Target, a DUF1036 domain-containing protein from Alphaproteobacteria: MNAFRLSIALVVASCAFAPHPAKADFTVCNRTPDQVTVASAWVSPSGGFTSEGWWKLRACGGCERVVLRSETSDPHNYFFYAHGDGREWRGHSAFCTTPGAFKIGDAKRCIFGRRGQMKNFVHVTSRSGNHTHSLTGRSSSGRVCID

Starting minibinder: MKTQNKSKAEIRKEFNESLEDMAEFLEEILKTGDLEAKLDYLQVQKEMEVLLEENELGVEKFKEFFKEKGFKFKNGEELKKELSEFLDKLLAEA

Folding the sequences together gives this model.
């Protein structure tokens, strides 16, 4: 087990296993009464950041896995940006997006001409690497989700 | 690849939204030859490619279609018609 303690970031399959975080996905769930559109970002295996969009989360219970464990080299630090019904979920971590679908492997740069848009993503930390983040709130008209 | 594929209806809606943008840029290209409009057109094409790829729909067929066509459409209406028909075929195969 001795050599494996130093290789938590490396998968070395042997008799004594270095621990890896449990299989961990980042899931965003929409608990608002309006559809929400989500982009995610994560640390790439290459050490930079990747951003991806867009997921459309149905009102009142839509959930999507917006980062898979297999995609990130740092499953304890996730990022999302979301908008819907005149509101945004914004943070302090800027990543590139485009209006249509995207998967951007160097997301700290926005080299996509007039269509590239830096958005301020919410930073979400996870101790286990597995996390479900719920978006809550009322519609602009005061509606709430009804079970 | 993420396991949360969009429905055919959702894919069609998003593809058509991109297609409207693409048609507008095509009209600008045909009218003025503007380089920025050409770059925006190509970027919308890439966004449509990502949509198809993320949903396991014949993205290589789409790339081949545009490799041959490029900007060679009579107008935005022709572009929309041809790409809508292309998408219909892809979705029927899925």
């Amino acid at each position: 087990m001795n050599a494996f303690r130093l290789s938590i970031a490396l998968v070395v399959a042997s008799c004594a296993f270095a621990p890896h975080p449990a299989k961990a996905d980042f899931t965003v769930c929409n608990r608002t009464p309006d559809q929400v559109t989500v982009a995610s970002a994560w640390v790439s295996p290459s050490g930079g950041f990747t951003s991806e969009g867009w997921w459309k989360l149905r009102a009142c219970g839509g959930c999507e896995r917006v980062v898979l464990r297999s995609e990130t080299s740092d499953p304890h630090n996730y990022f999302f940006y979301a908008h819907g019904d005149g509101r945004e979920w914004r943070g302090h971590s800027a990543f590139c997006t485009t209006p249509g679908a995207f998967k951007i492997g160097d997301a700290k740069r926005c080299i996509f001409g007039r269509r590239g848009q830096m958005k301020n993503f919410v930073h979400v930390t996870s101790r286990s690497g597995n996390h479900t983040h719920s978006l809550t709130g009322r519609s602009s008209s005061g509606r709430v989700c009804i079970d | 690849m993420k396991t949360q594929n969009k429905s055919k209806a959702e894919i069609r809606k998003e593809f058509n939204e991109s297609l409207e943008d693409m048609a507008e840029f095509l009209e600008e290209i045909l009218k003025t030859g503007d380089l920025e409009a050409k770059l925006d057109y190509l970027q919308v094409q890439k966004e449509m490619e990502v949509l198809l790829e993320e949903n396991e729909l014949g993205v290589e067929k789409f790339k081949e279609f545009f490799k041959e066509k490029g900007f060679k459409f009579k107008n935005g209406e022709e572009l929309k018609k041809e790409l809508s028909e292309f998408l219909d075929k892809l979705l029927a195969e899925a």

All structures and binding outcomes here are predicted by computer, not measured.

## Mutant 1: E14D and D40N

In the starting binder, E14 on helix 1 forms a salt bridge with target K56, while D40 on helix 2 lies against target R114 and pairs with its charge. Together, E14D and D40N are predicted to diminish binding sharply. D14 keeps its bridge, but neutral N40 loses R114 and rests against target R115, so the missing charge is the likelier cause.

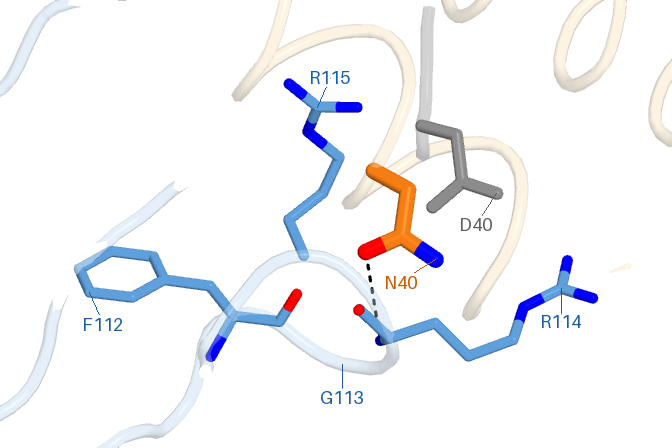
D40N near target F112, G113, R114 and R115, with the old side chain in gray, the new in orange and target residues in blue. Dashes in these pictures mark polar contacts in a single prediction; a bond that most other predictions lack is treated as absent in the text.

## Mutant 2: K6M

K6M replaces a binder loop lysine that hydrogen-bonds to the backbone of target W54. Predicted binding is essentially unchanged, and the starting design remains the parent sequence, the best so far. M6 makes no lasting contact, which suggests that the hydrogen bond is worth little.

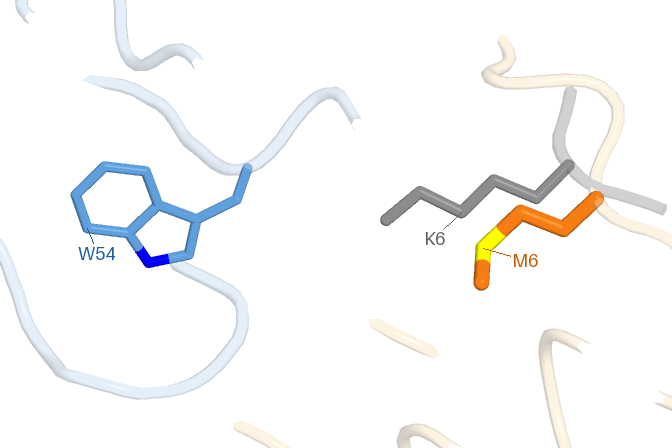
K6M beside target W54.

## Mutant 3: D21E and D40K

D21E lengthens a helix 1 acid that pairs with target R115, and D40K reverses the charge facing target R114. The combination is computed to be highly unfavorable. The binder can no longer be placed reliably on the target, plausibly because K40 repels the arginines, although D21E may contribute.

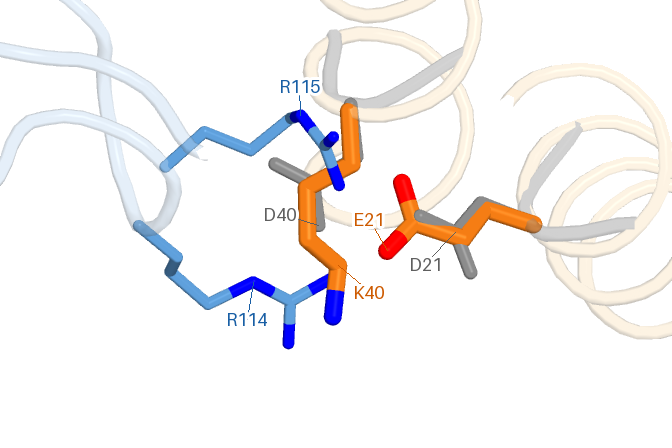
D40K and D21E with target R114 and R115.

## Mutant 4: E14D

E14D, now alone, shortens the acid bridged to target K56. This mutant outperforms the parent sequence in silico and takes its place. D14 keeps the bridge and binder E17 also pairs with K56, perhaps because the shorter side chain leaves room. The result points to D40N as the liability in mutant 1.

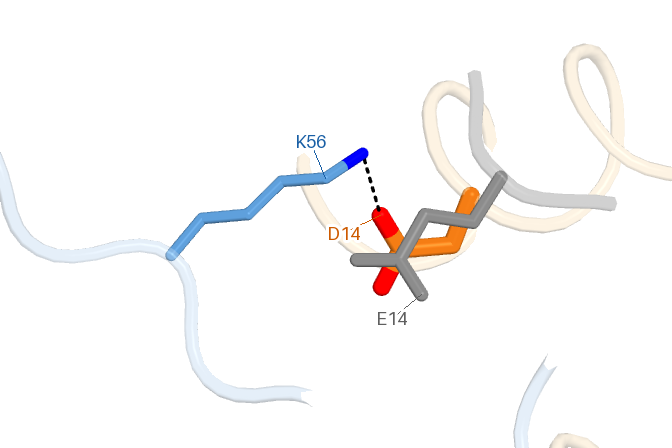
E14D beside target K56.

## Mutant 5: E54R and S84E

E54R replaces a helix 2 acid lying close to another acid, target E52, while S84E alters a helix 4 residue with no steady target contact. The pair is predicted to boost binding, and both substitutions are carried forward. R54 lies against E52, forms a salt bridge with it and hydrogen-bonds to the backbone of target G53 and F102. E84 stays off the interface, so turning repulsion into attraction is the likely explanation, though neither change is tested alone.

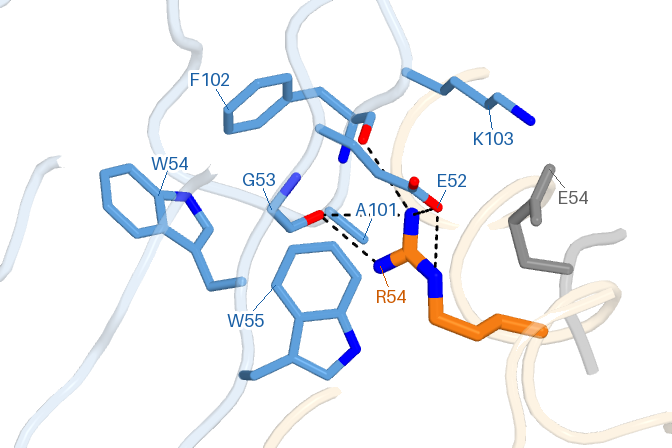
E54R among target E52, G53, W54, W55, A101, F102 and K103.

## Mutant 6: E47D and L51Y

On helix 2, binder E47 bridges to target R115, hydrogen-bonds to T98 and the G100 backbone, and nestles against T98, G100 and A101. Binder L51 only grazes A101. Combining E47D with L51Y is expected to reduce affinity greatly. No dependable bound structure emerges. Aspartate may be too short for this network, or tyrosine too bulky for its site.

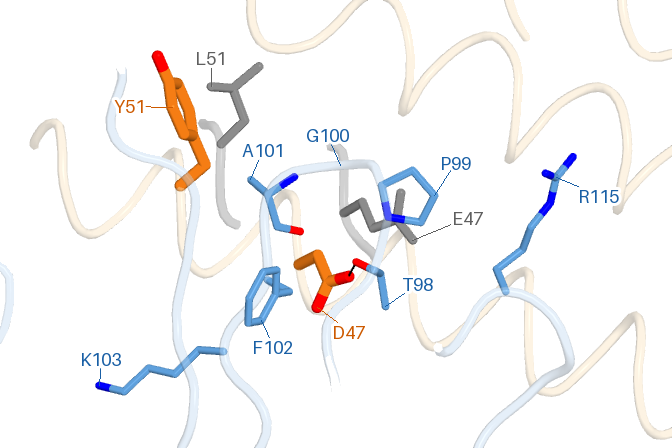
E47D and L51Y with target T98 through K103 and R115.

## Mutant 7: D34P and R54V

D34P changes a binder loop residue that brushes target R114, and R54V removes the arginine engaging target E52, G53 and F102. In silico, the mutant underperforms by a wide margin. Its position on the target is uncertain. Valine cannot supply arginine's polar contacts, and proline may also distort the loop.

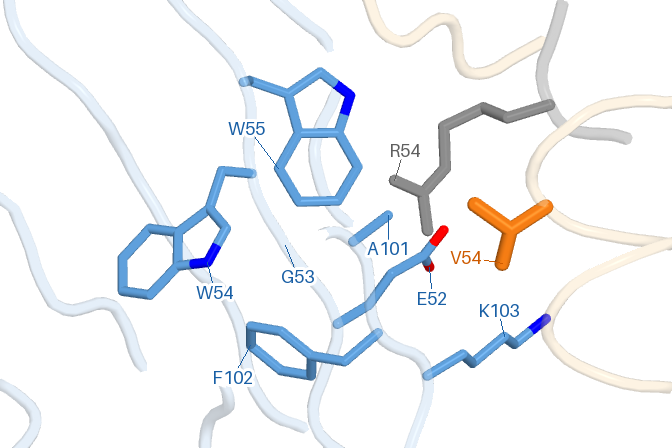
R54V near target E52 through W55 and A101 through K103.

## Mutant 8: S18M

S18M enlarges a helix 1 residue that scarcely reaches target G100. The substitution is computed to be neutral and is not kept. M18 settles against G100 while binder D40 loses its packing with target R115, so a small gain and loss may cancel.

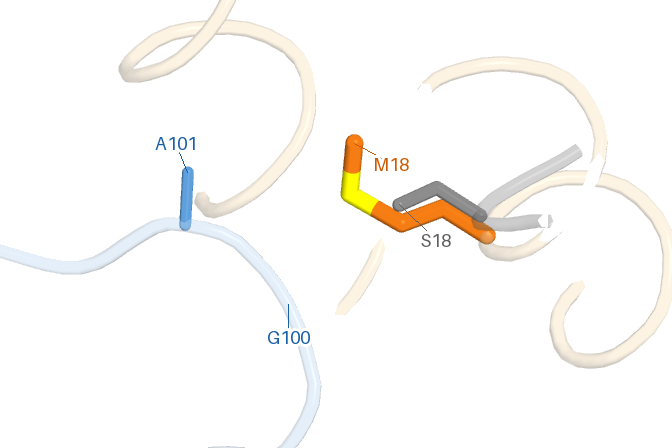
S18M beside target G100 and A101.

## Mutant 9: K2I and D34W

Near the binder's N-terminus, K2 bridges to target E52 and E71 and lies along W55, V66 and L68, whereas binder D34 only skims target R114. K2I with D34W is expected to hurt binding. I2 retains the hydrophobic contacts and adds target V67, and binder M1 meets target K103, but both bridges vanish and W34 finds no stable partner. The site seems to reward lysine's charge as well as its hydrocarbon stem, although D34W may share the blame.

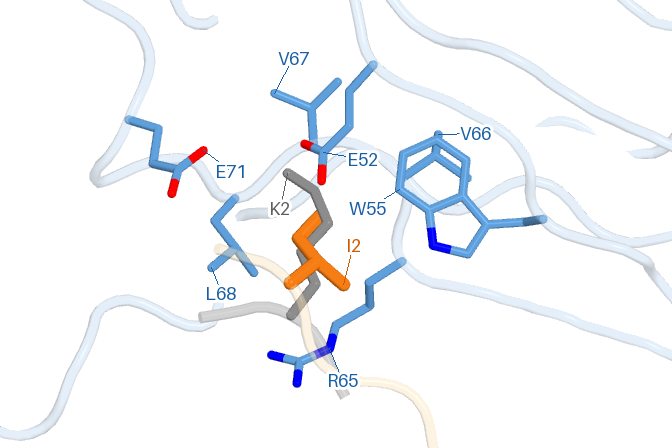
K2I among target E52, W55, R65 through L68, and E71.

## Mutant 10: Q4L and E47D

Q4L changes a binder loop residue resting on target W55, and E47D shortens the acid linking target T98, G100 and R115. A large drop in affinity is predicted. L4 still touches W55. D47 keeps the T98 hydrogen bond and A101 contact but loses G100 and R115. Packing is also lost between binder Q43 and target R115, and between binder R54 and target E52. Both mutants containing E47D fare badly, suggesting that glutamate's reach matters.

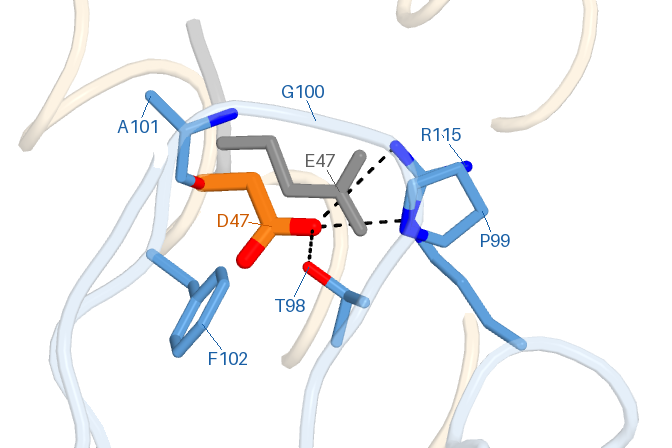
E47D with target T98 through F102 and R115.

## Mutant 11: V44D

V44D puts an acid in place of a helix 2 valine that sits against target R115. This single substitution is computed to be strongly unfavorable. It yields no trustworthy model of the complex. An acid beside arginine sounds attractive, but it probably sacrifices a nonpolar contact and crowds negative charge between binder D40 and E47.

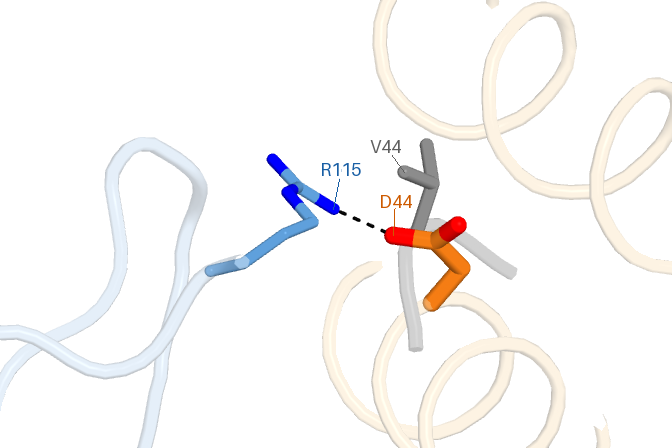
V44D beside target R115.

## Mutant 12: T3E and E47Q

T3E alters a binder loop residue with no regular partner, while E47Q neutralizes the glutamate contacting target T98, G100, A101 and R115. The two are predicted to diminish binding severely. The bound arrangement is unresolved. Glutamine preserves length but cannot form a salt bridge, so charge probably matters here too, though an effect of T3E cannot be excluded.

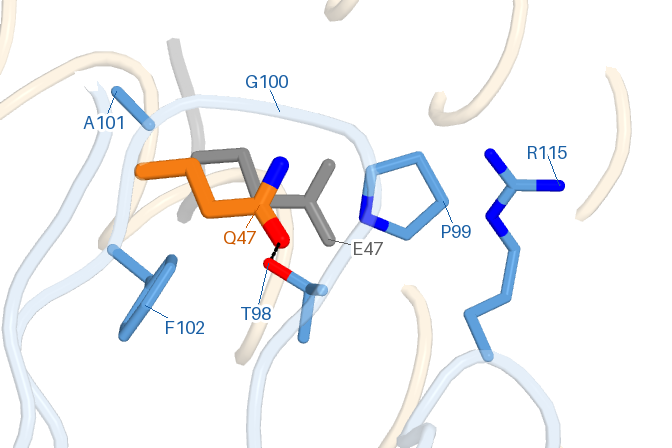
E47Q with target T98 through F102 and R115.

## Mutant 13: D21E and D40Q

Binder D21 pairs with target R115, and binder D40 touches both R114 and R115 while bridging to R114. With D21E and D40Q, the design underperforms the parent sequence in silico. E21 keeps its bridge, but Q40 retains only the R115 contact. Binder F25 and E28 also lose R115 and R114, respectively. The pattern again suggests that position 40 needs its negative charge.

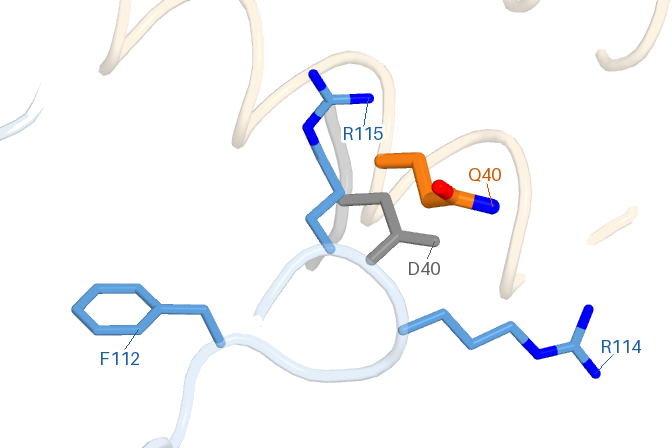
D40Q near target F112, R114 and R115.

## Mutant 14: D40R and L51E

D40R reverses the charge paired with target R114, and L51E replaces the leucine at the edge of target A101. Affinity is expected to fall steeply. R40 now sits near the like charge of R114, and binder F25 and E28 again lose their arginine contacts. Since E51 remains marginal to the interface, repulsion at position 40 is the simplest reading.

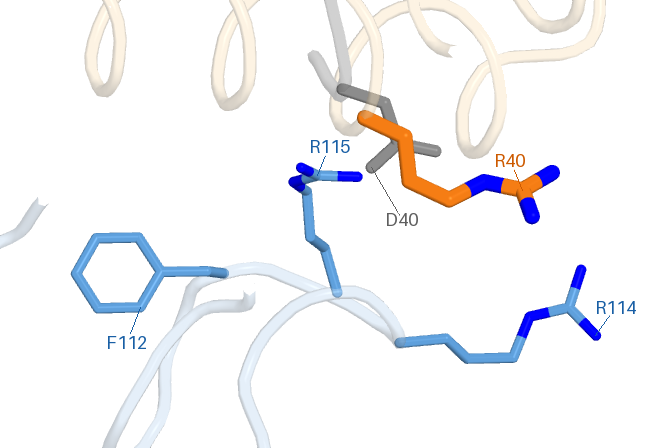
D40R near target F112, R114 and R115.

## Mutant 15: K6M and L42I

K6M in the N-terminal loop and L42I on helix 2 change residues that have no persistent target contact in the parent sequence. The pair is expected to enhance affinity, and both substitutions are kept. Neither new residue engages the target, and binder E47 loses its contact with target A101, so the contacts do not explain the gain. K6M alone is neutral in an earlier background, which hints at L42I or the combination.

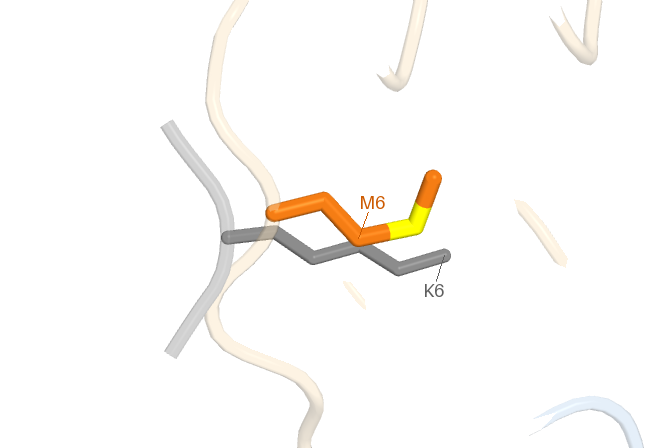
The binder site of K6M.

## Mutant 16: S18M and F25V

On helix 1, S18 now has no steady partner, while F25 leans on target R115. S18M with F25V leaves predicted binding about level, so the parent sequence stands. M18 reaches target G100 and binder E47 regains target A101, but V25 loses R115 and binder E36 loses its bridge to target R114. These changes may offset one another.

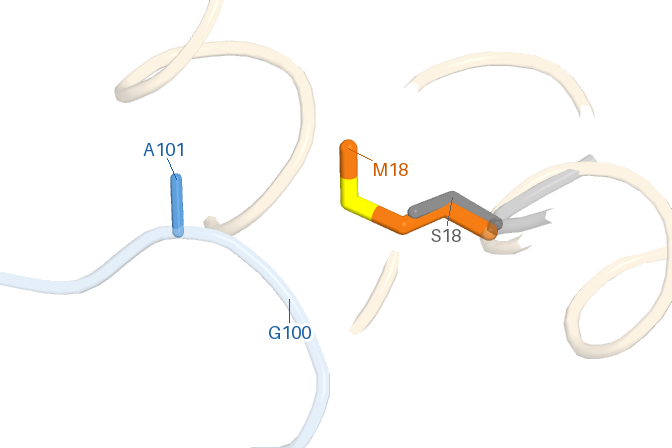
S18M near target G100 and A101.

## Mutant 17: E28V and L51V

E28V removes a helix 1 acid bridged to target R114, and L51V trims the leucine that grazes target A101. This pairing is computed to be unfavorable. V28 is disengaged and V51 stays peripheral. Binder L39 and D40 gain contact with target G113, and D40 hydrogen-bonds to the R115 backbone. However, binder D40, D14 and F25 lose their R114 bridge, K56 bridge and R115 packing, respectively. Weaker charge pairing probably outweighs the additions.

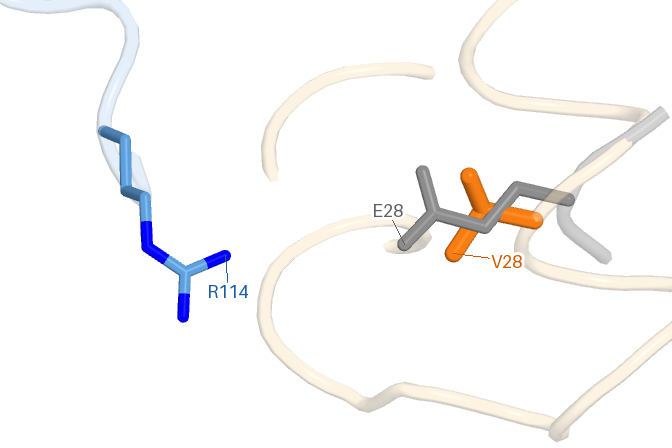
E28V beside target R114.

## Mutant 18: L35I and F86L

L35I on helix 2 and F86L on helix 4 exchange hydrophobic residues that make no sustained target contact. They are expected neither to help nor to hurt appreciably, and are not adopted. Both new residues stay off the interface. Binder E47 regains target A101 while binder E36 loses packing against target R114, apparently an even trade.

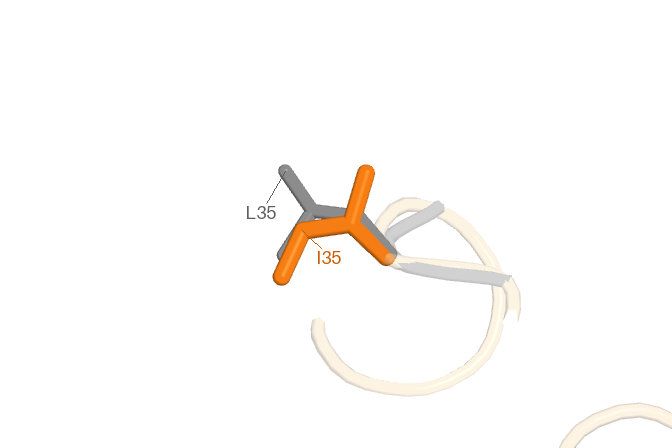
The binder site of L35I.

## What the target wants from a binder

The best design is mutant 15, which carries K6M, E14D, L42I, E54R and S84E and far outperforms the starting design in silico.

Its sequence: MKTQNMSKAEIRKDFNESLEDMAEFLEEILKTGDLEAKLDYIQVQKEMEVLLERNELGVEKFKEFFKEKGFKFKNGEELKKELEEFLDKLLAEA

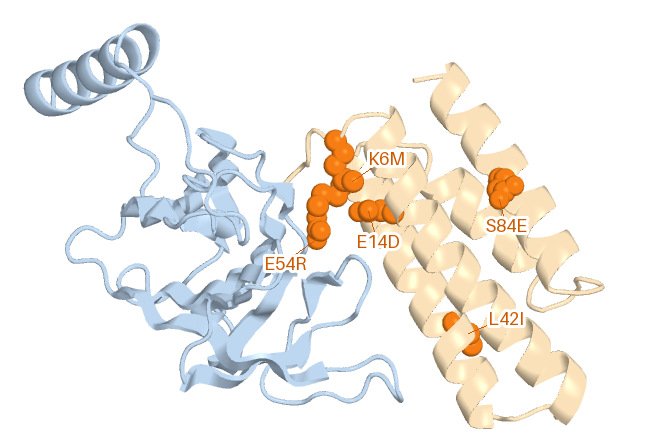
The final complex, with the target in pale blue, the binder in pale orange and side chains that differ from the start as orange spheres.

The predictions favor an acidic surround for target R114 and R115. Binder E28, E36 and D40 pair with R114, and D21 and E47 with R115, while uncharged F25, Q43 and V44 pack around R115. Position 47 appears to need both the charge and the length of glutamate, which also reaches target T98 and G100.

Elsewhere, the models favor aspartate over glutamate at binder position 14, opposite target K56, and place nonpolar V50 against target A101 and F102. Long, positive side chains suit the region around target E52: binder K2 also reaches target E71 and a hydrophobic patch, and binder R54 adds hydrogen bonds to the target backbone.

The predictions argue against an acid at binder position 44. On the less direct evidence of paired substitutions, they also discourage neutralizing or reversing D40, shortening or neutralizing E47, and replacing K2, E28 or R54 with hydrophobic residues.